Side-chain swaps in a minibinder against a Gordonia Ig-like domain

The target was a bacterial Ig-like domain-containing protein from Gordonia: MTAALAAGAGAVTIALAAPASATVDVPQATPGLGGKFATTCTYDIAVPVSGVGATNPVTLRDGSVTVGTVVPVAGKATFKWTPSTAGSHNLTAIQFRNPFSPSVKTLSNIPVSQGLNLGSLCLAL

The starting design was a minibinder of 63 residues: SSSLSIEEFQQKAIDVIVPFLQNDNEEEDTPLARRRRAAKAGGNIIDFDFTEEDLLELLALAA

In silico complex, binder last:
């Protein structure tokens, strides 16, 4: 009894390890031609979601600037991101697993160059 | 009219969370600051989940 039931307490531990995972995952940015991000150019950012609260709204921030808040569709929140400054950017995705428990993922140090938006063409300089 | 909605509270909480995670003060020695340093040690991906207690602690520190 005692040895097996002590191992049963380990089973509770296993369950805790699995379901407490974050609901958002790392923002996925698809760079333009040449593998670059540039100001004035608009990119799709995908934020995968899973687990408890995965259907809750996801907020994406570029530094202090809110890119948007969207409800995920088919396990993914998608954003249109148009960086306004050159340099290093941090994209942060936040999803509240419940009203007061945010799950946060940041992709740091994304290099952004000055860009030239010609309408149908957007170039990194 | 009405008090803060949950959505308004969450946006204001994000205004505290994002600068907290971007802060590079390695000398800060609170439980949350230690977790921030550990999360940043993983490279350019920062993974930080808050419990309700963690969020309340962060908001109190930022007050």

The site comprised several target strands and the loop carrying P99 and F100. Binder residues 44 to 50 ran alongside the target stretch from P102 to S108, pairing with it through backbone hydrogen bonds. From the binder's first helix, I14 lay against target T59, R61, I94 and F96, while D15 formed a salt bridge with target R61. Side chains from the first and third helices gathered around target F100 and P102.

All structures and effects described here came from computation, and none from experiment. Each variant was made from the best design so far, called the baseline, and compared with it.

1. The swap I17W was predicted to bind far more loosely than the baseline. In the binder's first helix, I17 had rested against the ring of target P102. The tryptophan variant could not be placed reliably on the target, so its contacts were unknown. An indole may simply have been too large for a space that suited isoleucine, and I17 was kept.

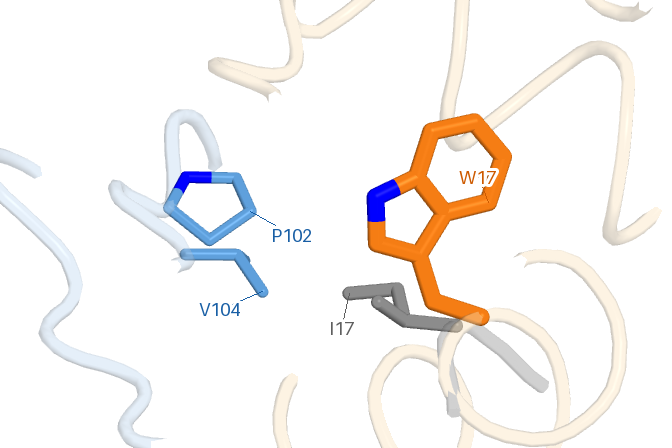
The I17W swap beside target P102 and V104, with the old side chain in gray, the new one in orange and target residues in blue. These views use one predicted model apiece and draw its polar contacts as dashes; some don't hold up in repeat predictions, and the text doesn't count them.

2. Given F50L, modelled binding stayed about level. Binder F50 made backbone hydrogen bonds with target R97 and P102 and laid its ring against P102 and V104. Leucine preserved the bonds and the P102 contact but no longer reached V104. Elsewhere, binder L21 also lost touch with target V104, while binder D49 traded contact with target R97 for a hydrogen bond to the V104 backbone. A smaller hydrophobic residue appeared adequate but offered no advantage, so F50 remained.

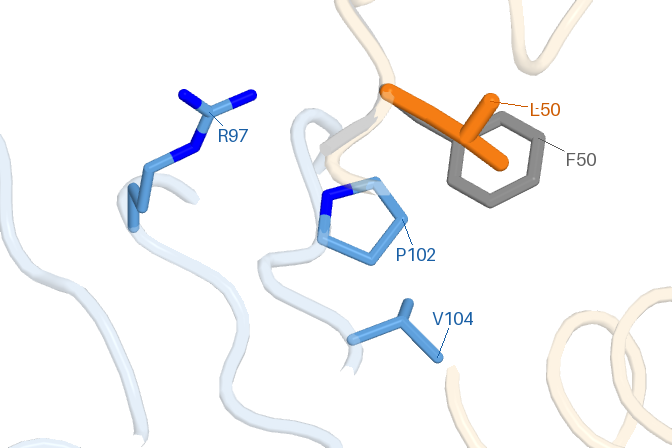
The F50L swap with target R97, P102 and V104.

3. As a result of V18F, predicted affinity decreased sharply. Valine, in the first helix, had touched target R61, and phenylalanine extended that contact to T92 and I94. Binder A13 also met target F96, but the hydrogen bond from binder Q11 to target T59 disappeared. The ring may have shifted the helix at a cost greater than the added packing could repay. The swap was discarded.

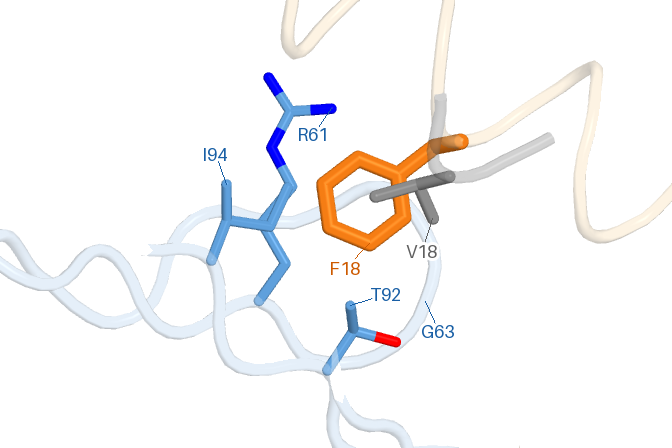
The V18F swap with target R61, G63, T92 and I94.

4. The binder bearing I45V was computed to engage the target about as tightly as the baseline did. Either residue at this strand position lay against target V26, and no other contact changed. Both are β-branched and well suited to a strand, and the extra carbon of isoleucine seemed to contribute little. The starting design remained the baseline.

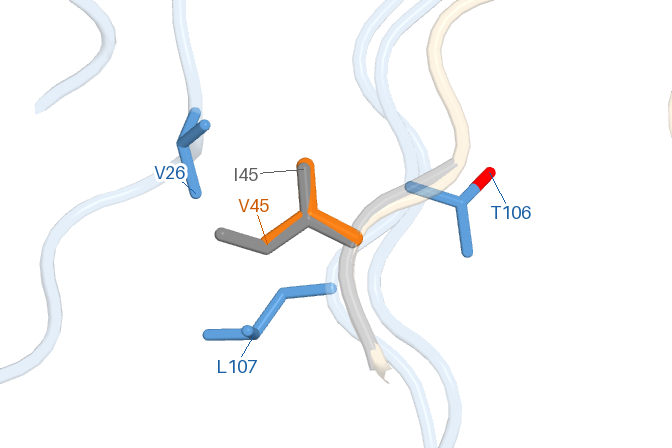
The I45V swap with target V26, T106 and L107.

5. The prediction for D47S was tighter binding than the baseline. On the binder strand, aspartate had lain against target K105 and formed a salt bridge with it. Serine stayed against the lysine and made a hydrogen bond instead, while binder D49 lost its contact with target R97. Exposed salt bridges often yield little once desolvation is paid for, so a small neutral partner may have been more economical. This variant became the baseline.

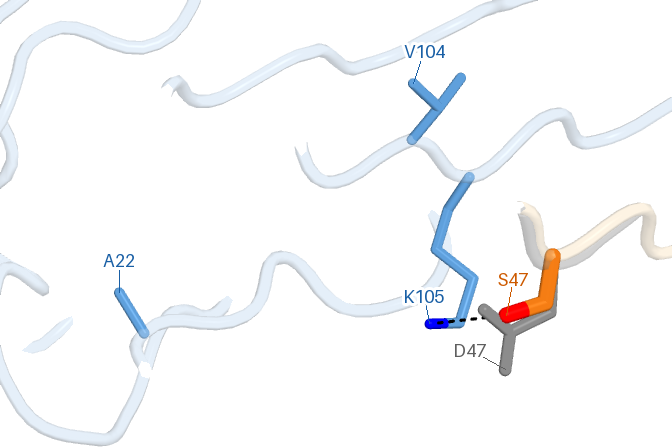
The D47S swap with target A22, V104 and K105.

6. With L55Q, predicted binding dropped steeply. Leucine in the third helix had covered target F100 and P102, and glutamine still touched both. Binder A13 and I17 gained contacts with target F96 and V104, respectively, but the hydrogen bonds from binder Q11 to target T59 and from the binder E52 backbone to target S101 were lost. A polar amide was probably a poor match for these nonpolar rings, even though it reached them. L55 was retained.

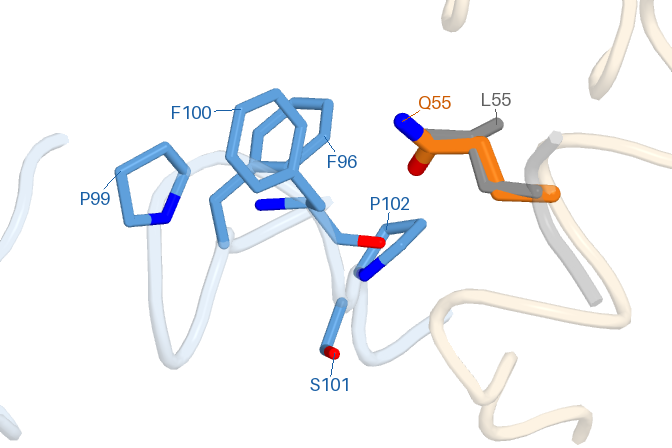
The L55Q swap with target F96, P99, F100, S101 and P102.

7. As a result of S47L, computed affinity fell far below that of the baseline. Leucine remained against target K105 but could not reproduce the hydrogen bond made by serine, and the bond between binder Q11 and target T59 was lost as well. Taken with the aspartate result, this suggested that the position was best served by a side chain that was small, polar and uncharged. Serine stayed.

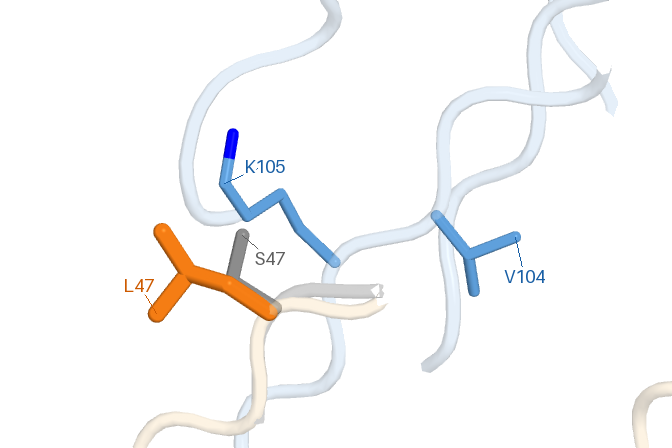
The S47L swap with target V104 and K105.

8. The binder carrying F48V was expected to hold the target less tightly than the baseline did. Both residues paired with target V104 through the backbone, and the only contact change was that binder D49 again touched target R97. The contacts therefore did not explain the loss. The phenyl ring may have helped support the strand within the binder's own fold, and it was kept.

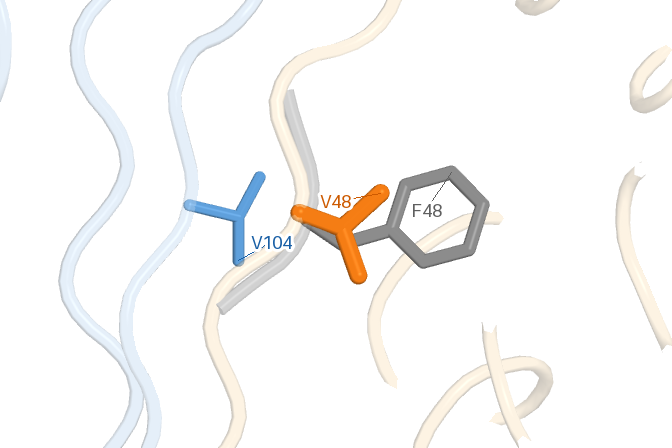
The F48V swap with target V104.

9. In predicted binding, N44D was practically indistinguishable from the baseline. Binder N44, in the loop leading into the strand, was bonded through its backbone to target S108 and, in this baseline, also made a hydrogen bond to target N109. Aspartate preserved these bonds and added some packing against S108. The position seemed to accept an amide or a carboxylate of similar shape, and the swap was not adopted.

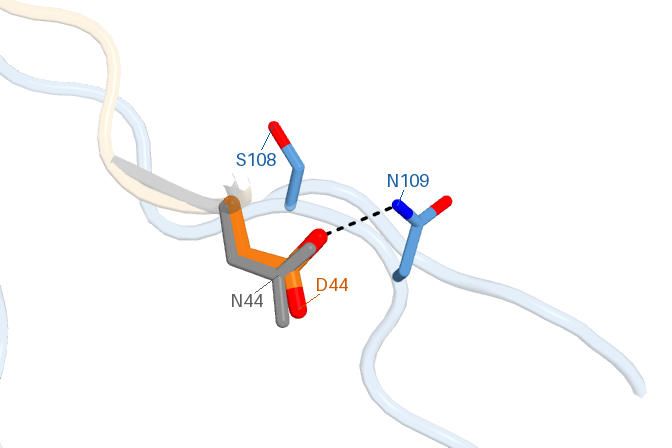
The N44D swap with target S108 and N109.

10. Modelled binding, given E52Q, remained roughly level. At this position in the third helix, both residues leaned on target F100 and made a backbone hydrogen bond to target S101. Neither interaction required a charge, which probably accounted for the tolerance. The hydrogen bond from binder S47 to target K105 disappeared without an evident penalty. The baseline kept E52.

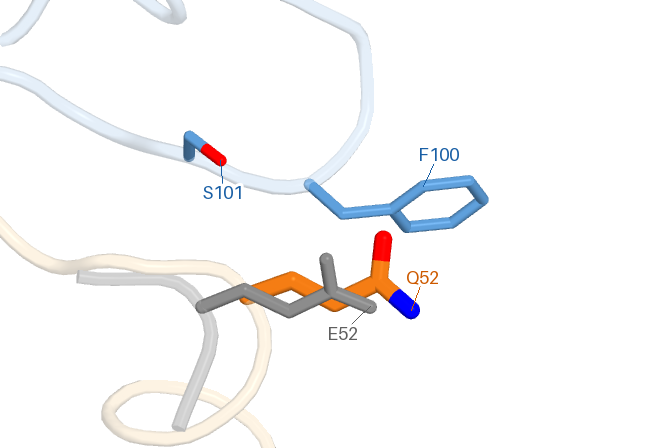
The E52Q swap with target F100 and S101.

11. Following S2P, predicted affinity increased. Position 2 lay in the binder's N-terminal loop, where neither serine nor proline made lasting contact with the target. The only change at the interface was loss of the hydrogen bond between binder S47 and target K105, so the contacts offered no explanation for the gain. Proline restricts the backbone and might have steadied the terminus, although that was conjecture. The swap joined D47S in the new baseline.

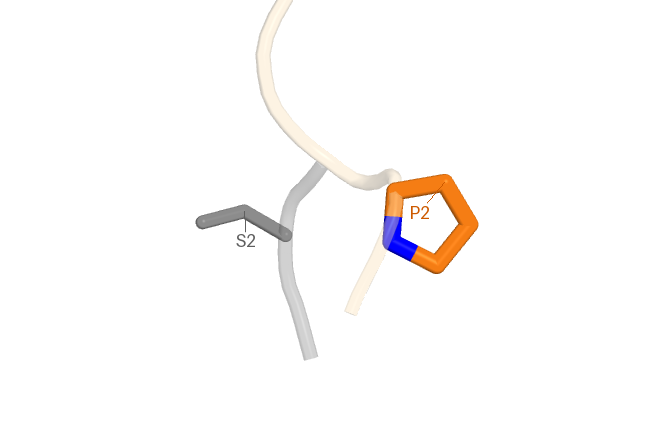
The S2P swap, with the old binder laid onto the new pose and no target residue near enough to be drawn.

12. The binder bearing V18Q was predicted to engage the target less tightly than the baseline did. Glutamine gave up the contact that valine made with target R61 and touched target G63 instead, and binder Q11 lost its hydrogen bond to target T59. Phenylalanine at this position had cost the same bond. Since both a polar and an aromatic replacement fared worse, the compact shape of valine probably helped seat the helix, and V18 stayed.

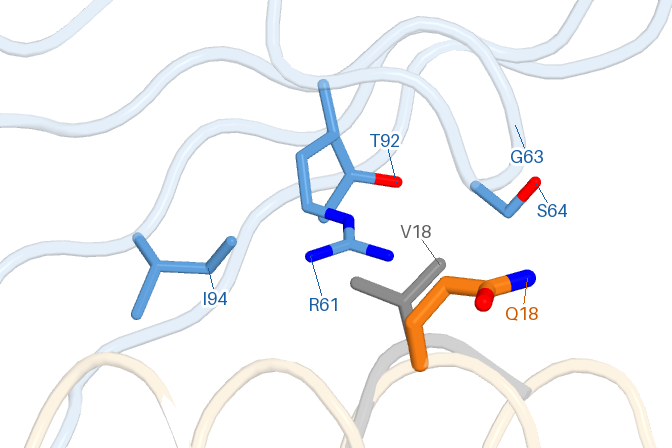
The V18Q swap with target R61, G63, S64, T92 and I94.

13. Tried again with P2 in place, E52Q was computed to bind much like the baseline. Glutamine once more preserved the contact with target F100 and the backbone bond to target S101, and this time nothing changed elsewhere. Agreement across the two backgrounds strengthened the inference that the charge mattered little. The swap was not carried forward.

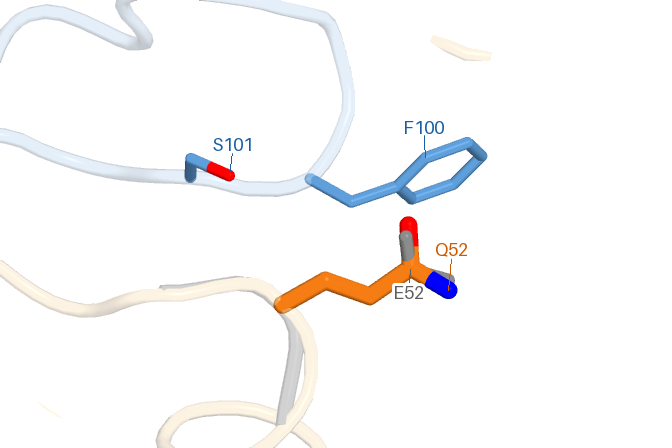
The E52Q swap shown beside target F100 and S101.

14. Given F50W, predicted binding dropped a long way. Tryptophan retained the backbone bonds to target R97 and P102 and, like phenylalanine, lay against target P102 and V104. Binder S47 even regained its hydrogen bond to target K105, so the contacts alone did not account for the result. Because the smaller leucine had been tolerated, crowding by the indole was a plausible cause. The baseline was unchanged.

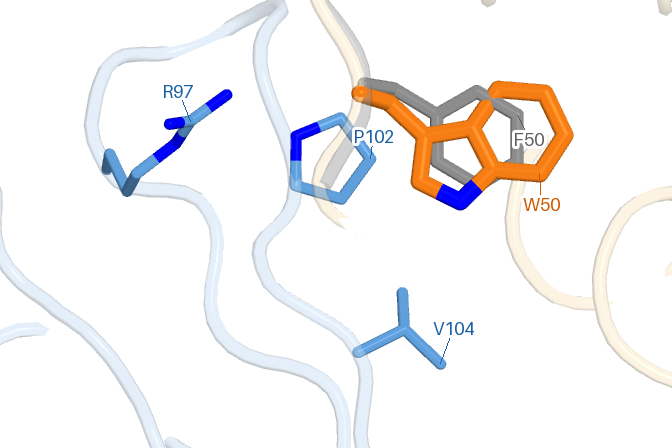
The F50W swap with target R97, P102 and V104.

15. When N44D was repeated on the S2P/D47S baseline, computed affinity held about steady. As before, aspartate kept the backbone bonds to target S108 and the hydrogen bond to target N109, and it added contact with S108. That extra contact again brought no apparent benefit, and N44 remained.

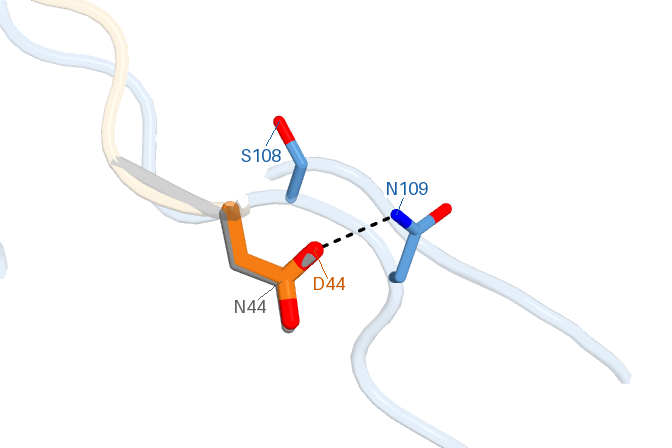
The N44D swap shown beside target S108 and N109.

16. The binder carrying F50Y was modelled as gripping the target less tightly than the baseline did. Tyrosine preserved the backbone bonds to target R97 and P102 and the packing against P102 and V104. Elsewhere, binder I17 reached target V104, binder S47 bonded to target K105, and binder D49 bonded to the target V104 backbone. These gains left the decline unexplained, but the series at position 50 suggested a size limit: leucine was tolerated, tyrosine was worse and tryptophan was far worse. F50 was retained.

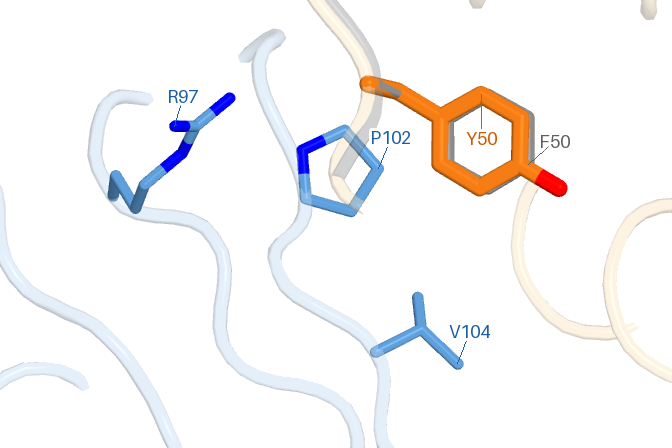
The F50Y swap with target R97, P102 and V104.

The best design overall was S2P/D47S, which had a confidently modelled interface and was predicted to bind far better than the starting design: SPSLSIEEFQQKAIDVIVPFLQNDNEEEDTPLARRRRAAKAGGNIISFDFTEEDLLELLALAA

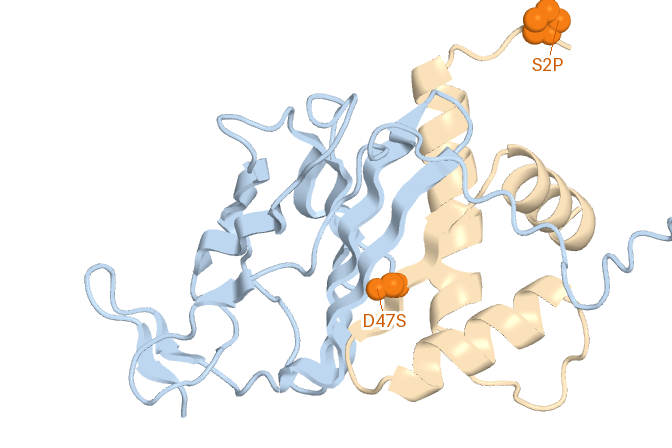
The whole final complex, with the target in pale blue, the binder in pale orange and the side chains changed by S2P/D47S as orange spheres.

The predictions favored a binder that paired a strand with target residues 102 to 108 and surrounded target F100 and P102 with nonpolar side chains of fitting size. Binder F9, I17, F50 and L55 supplied that cover. Position 50 accepted phenylalanine or leucine, position 55 preferred leucine to a polar amide, and position 48 preferred phenylalanine to valine. Along the first helix, I14 and a compact V18 lay against the target strands, supported by polar contacts from Q10, Q11 and D15, although of these residues only V18 was varied.

Opposite target K105, the predictions favored a small, neutral, polar residue at binder position 47 over aspartate or leucine. They also favored proline at position 2, for no reason visible at the interface, and were indifferent to conservative swaps at 44, 45 and 52. The swaps to avoid were those that added bulk at 17, 18 or 50, polarity at 55, or a larger hydrophobic group at 47. Every variant seen to lose the bond from binder Q11 to target T59 was predicted to bind more weakly, which suggested that keeping the first helix seated mattered more than adding new contacts.